# Substitutions in a nanobody against a mycobacterial GatB domain protein

Target, a GatB domain protein from Mycobacterium: MRDLVNAGAVELVAETVKHGASSKEARSWWGNFLVQKANEAGIGLDELAITPAQVAAVVRLVEGGKLSNKLAREVVAGVLAGEGEPEQVMTARGLELVRDDSLTQAAVDEALAANPDVAEKIRAARWLRRVRSSAR

Starting nanobody, numbered sequentially: EVKLVESGGGLVQPGGSLRLSCAASGSTSSIYLMGWYRQTPGKQRDLVADIYKGGYANYGDSVKGRFTISRDNTKNTVYLQMNSLKPEDTAVYYCYGRISYRAKYWGQGTQVTVSS

Every structure and binding outcome here is a prediction, not a measurement.

## p.Ser100Asp

How does aspartate fare at position 100 in the nanobody's CDR3?

Result: p.Ser100Asp brings a large predicted loss. Ser100 hydrogen-bonds to the backbone of target Asp46 and rests against Glu47, whereas the mutant cannot be placed reliably. These acidic neighbours probably repel the added carboxylate.

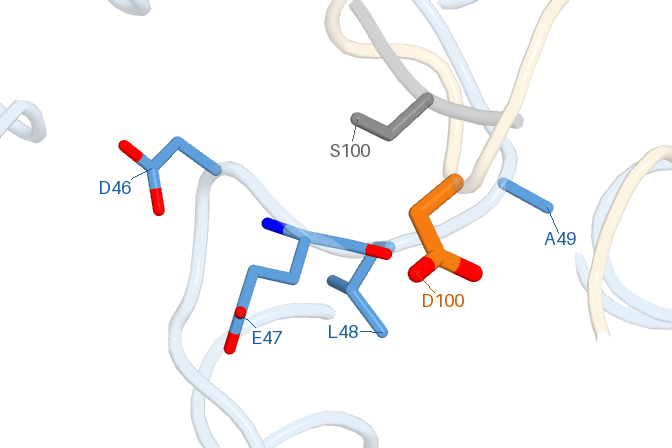
p.Ser100Asp overlaid on the parent pose, with the old side chain gray, the new one orange and target Asp46 to Ala49 blue. Each close-up shows one of several predicted models, with close polar atoms joined by dashes; the text goes by what most predictions agree on, which may be fewer bonds.

## p.Tyr52Phe

What follows from removing the hydroxyl of CDR2 Tyr52?

Result: Predicted binding is essentially unchanged. Phe52 gives up hydrogen bonds to target Gln54 and Glu85 but still lies against Gly82, Gly84 and Glu85, suggesting that the ring matters more than the hydroxyl. Neutral substitutions, like losses, are not carried forward.

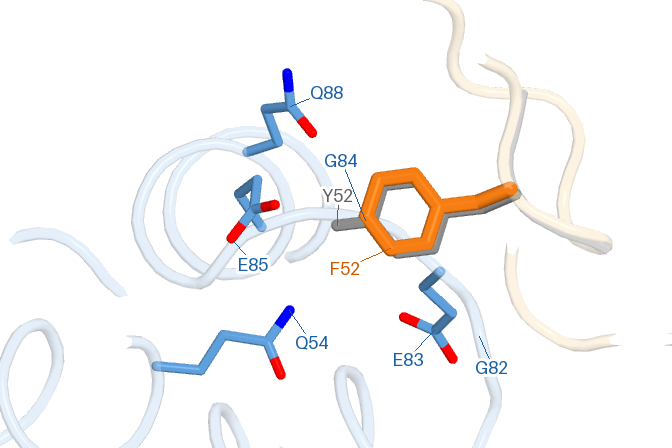
p.Tyr52Phe beside target Gln54 and Gly82 to Glu85.

## p.Tyr32Phe

How does phenylalanine compare with tyrosine at CDR1 position 32?

Result: The predicted effect is neutral. The ring stays against target Ala49, and the lost hydrogen bond to Gln54 appears dispensable.

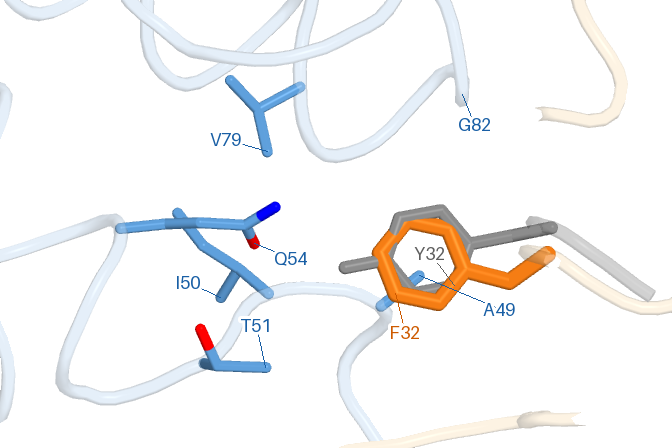
p.Tyr32Phe with target Ala49 and Gln54.

## p.Arg102Glu

What happens when the charge of CDR3 Arg102 is reversed?

Result: The mutant is a far poorer predicted binder. Arg102 forms salt bridges with target Glu11 and Asp46. Glutamate would likely turn that attraction into repulsion, and no dependable binding arrangement emerges.

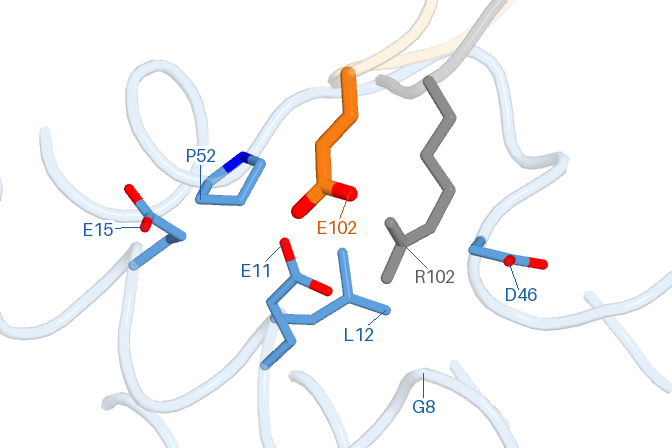
p.Arg102Glu overlaid on the parent pose near target Glu11 and Asp46.

## p.Arg98Asn

What does asparagine do in place of CDR3 Arg98?

Result: It is predicted to destabilize the complex greatly. Arg98 leans on target Thr51, while the mutant's placement is uncertain. Lost reach or lost positive charge near an acidic surface may contribute, but that contact alone does not explain so large an effect.

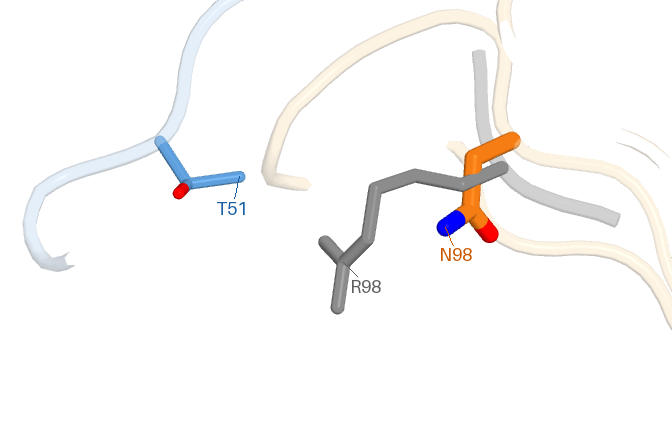
p.Arg98Asn with target Thr51.

## p.Tyr101Phe

How does the complex respond to phenylalanine at CDR3 position 101?

Result: Modelled binding stays about level. Either ring sits against target Leu12 and Pro52, with phenylalanine touching Glu15 instead of Thr51. The shared nonpolar packing seems to be what counts.

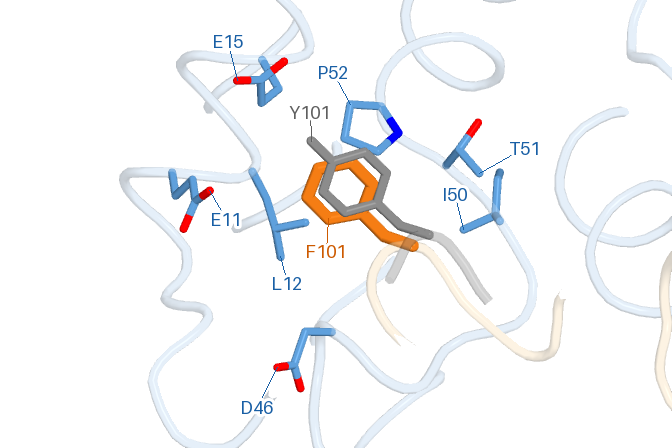
p.Tyr101Phe among target Leu12, Glu15, Thr51 and Pro52.

## p.Tyr32Lys

What comes of placing lysine at CDR1 position 32?

Result: The predicted effect is negative. Lys32 keeps contact with target Ala49 and reaches Ala81 and Gly82, but lacks the hydrogen bond to Gln54. Phenylalanine shed that bond without cost, so losing the ring or adding a charge is the likelier cause in this parent sequence.

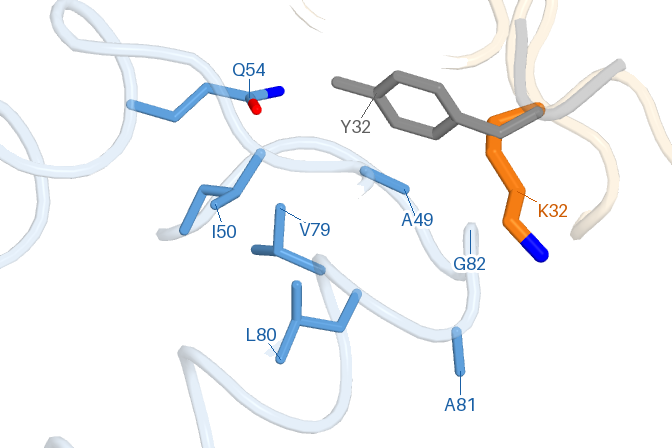
p.Tyr32Lys with target Ala49, Gln54, Ala81 and Gly82.

## p.Tyr56Arg

How does arginine fare at CDR2 position 56?

Result: A large predicted loss follows. Tyr56 lies against target Gly84 and Gln88, and the mutant finds no convincing fit. Despite nearby target glutamates, the long, charged side chain may be hard to accommodate along this loop.

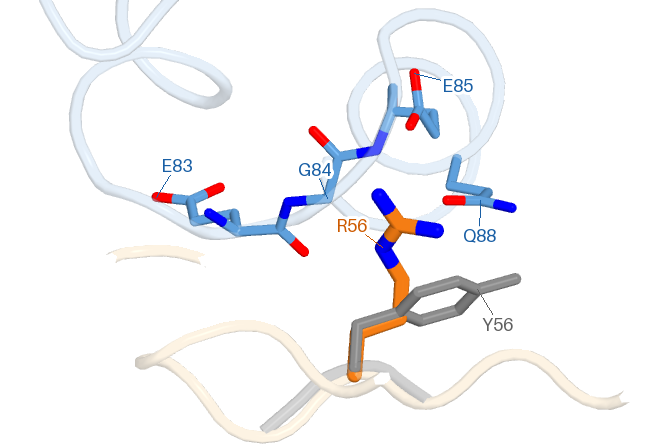
p.Tyr56Arg superimposed on the parent pose by target Glu83, Gly84, Glu85 and Gln88.

## p.Ser100Thr

What if CDR3 Ser100 gains a methyl group, becoming threonine?

Result: There is no clear predicted gain or loss. Thr100 still touches target Glu47 but drops the bond to the Asp46 backbone. Nanobody Tyr32, Arg98 and Tyr101 gain hydrogen bonds to the target backbone at Val79, Ala49 and Leu48, respectively. Meanwhile, Tyr32 loses its bond to target Gln54 and Arg98 its packing against Thr51, so the changes may cancel out.

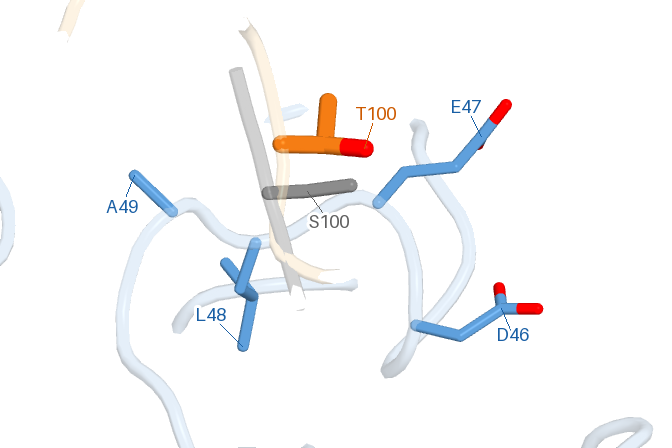
p.Ser100Thr alongside target Asp46 to Ala49.

## p.Ser100Arg

What is the effect of arginine at CDR3 position 100?

Result: This mutant is a poorer predicted binder. Arg100 retains contact with target Glu47 but not the bond to the Asp46 backbone. Nanobody Tyr101 gains a backbone hydrogen bond with target Leu48, while Arg98 leaves target Thr51. Threonine shared these changes harmlessly, so arginine's bulk, or the absence of the threonine mutant's other new bonds, may be responsible.

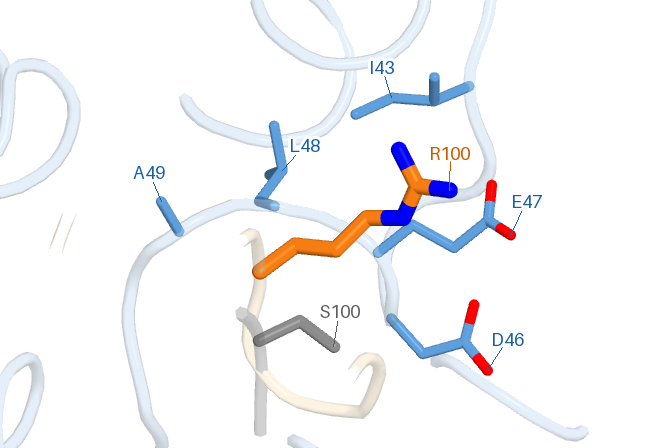
p.Ser100Arg near target Ile43 and Asp46 to Ala49.

## p.Tyr52Lys

How does lysine compare with tyrosine at CDR2 position 52?

Result: The predicted effect is strongly negative. Tyr52 covers target Gly82, Gly84 and Glu85, but the mutant has no trustworthy placement. Since phenylalanine was tolerated, this glycine-rich loop probably favors a flat ring over a flexible, charged chain.

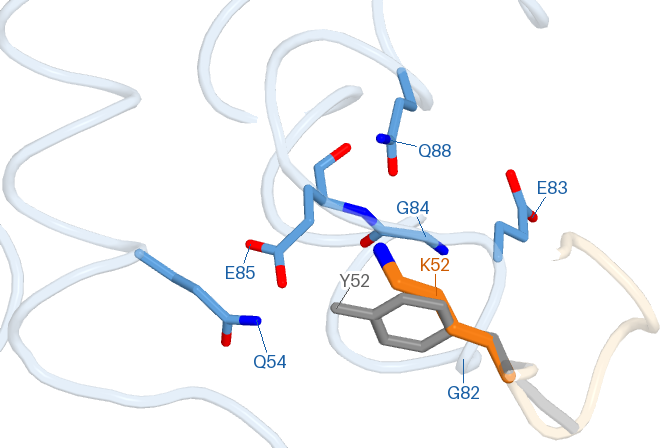
p.Tyr52Lys overlaid on the parent pose beside target Gln54 and Gly82 to Glu85.

## p.Asn58Ser

What happens when CDR2 Asn58 is shortened to serine?

Result: Predicted binding remains much the same. Neither residue makes a persistent target contact in this setting, which probably explains the indifference.

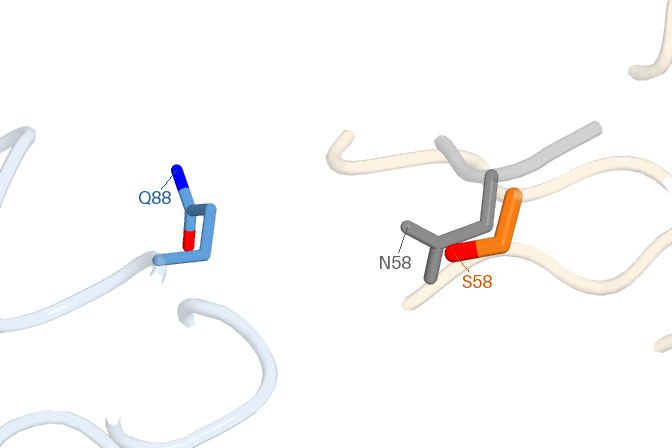
p.Asn58Ser with target Gln88.

## p.Tyr56Asn

How does asparagine fare at CDR2 position 56?

Result: The mutant is a better predicted binder and becomes the parent sequence. Asn56 gives up tyrosine's packing against target Gly84, keeps contact with Gln88 and adds a hydrogen bond to the Glu83 backbone. Elsewhere, nanobody Tyr32 loses its bond to target Gln54. A compact amide may meet the loop's backbone more readily than tyrosine or arginine can.

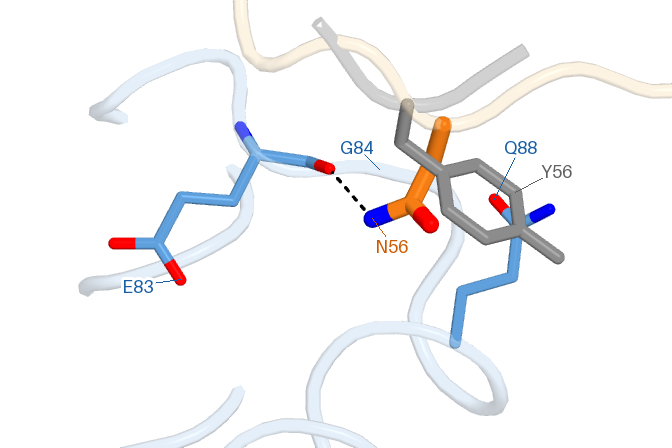
p.Tyr56Asn beside target Glu83, Gly84 and Gln88.

## p.Arg102Gly

With Asn56 in place, what does replacing CDR3 Arg102 with glycine do?

Result: The substitution is predicted to destabilize the complex severely. Glycine cannot form the salt bridges to target Glu11 and Asp46, and the nanobody's position becomes uncertain. Together with the glutamate mutant, this suggests that the attraction itself is needed, although added flexibility could also hurt.

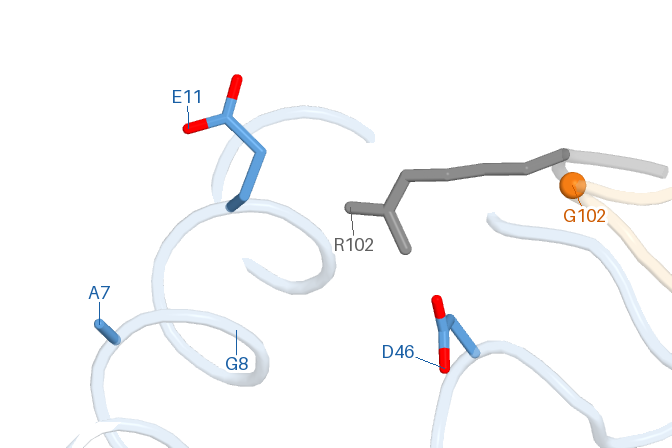
p.Arg102Gly near target Glu11 and Asp46.

## p.Tyr32Lys with Asn56 present

What does lysine at CDR1 position 32 do in the current parent sequence?

Result: p.Tyr32Lys gives a predicted gain and is kept. Here Tyr32 only rests on target Ala49, while Lys32 also reaches Ala81 and Gly82. The wider contact and a positive charge near an acidic surface may help. Yet lysine made the same contacts when it was unfavorable, so they do not explain the reversal. Asn56 may subtly alter how the nanobody sits.

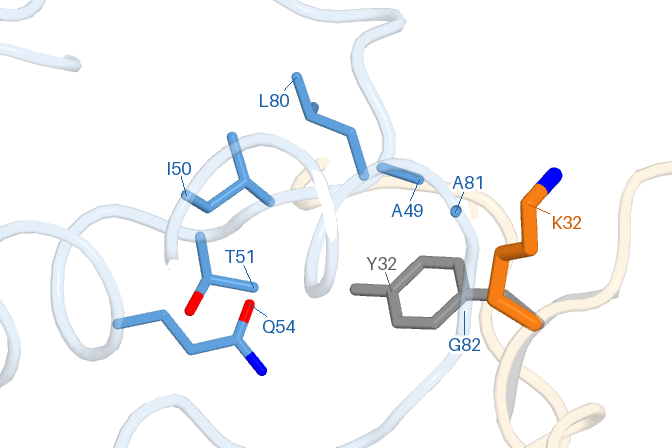
p.Tyr32Lys among target Ala49, Ala81 and Gly82.

## p.Tyr32Lys/p.Tyr56Asn

The best design overall carries both retained substitutions and is a far better predicted binder than the starting nanobody.

Final sequence: EVKLVESGGGLVQPGGSLRLSCAASGSTSSIKLMGWYRQTPGKQRDLVADIYKGGNANYGDSVKGRFTISRDNTKNTVYLQMNSLKPEDTAVYYCYGRISYRAKYWGQGTQVTVSS

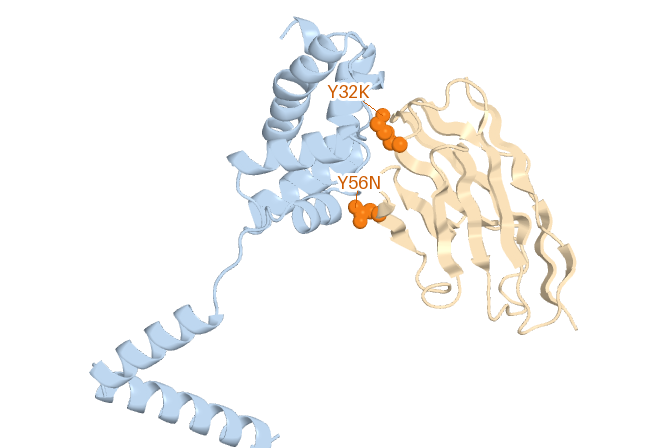
The whole complex, with the target pale blue, the nanobody pale orange and the p.Tyr32Lys/p.Tyr56Asn side chains as orange spheres.

## What this target wants from a binder

In CDR3, the predictions favor Arg102 pairing with target Glu11 and Asp46, an aromatic ring at 101 against Leu12 and Pro52, and Arg98 beside Thr51. Position 100 suits a small hydroxyl-bearing residue.

In CDR2, they favor an aromatic ring at 52 and a compact amide at 56 along the target's Gly82 to Glu85 loop. In the final model, nanobody Gly54 also bonds backbone to backbone with target Gly82, while Asn58 and the Ala57 backbone hydrogen-bond to target Gln88. In CDR1, lysine at 32 is favored with Asn56 but disfavored with Tyr56.

The predictions argue against replacing Arg98 with asparagine or Arg102 with glutamate or glycine, and against aspartate or arginine at 100, lysine at 52 and arginine at 56. Although this target surface is acidic, the predicted value of positive charge depends on where it sits and which residues accompany it.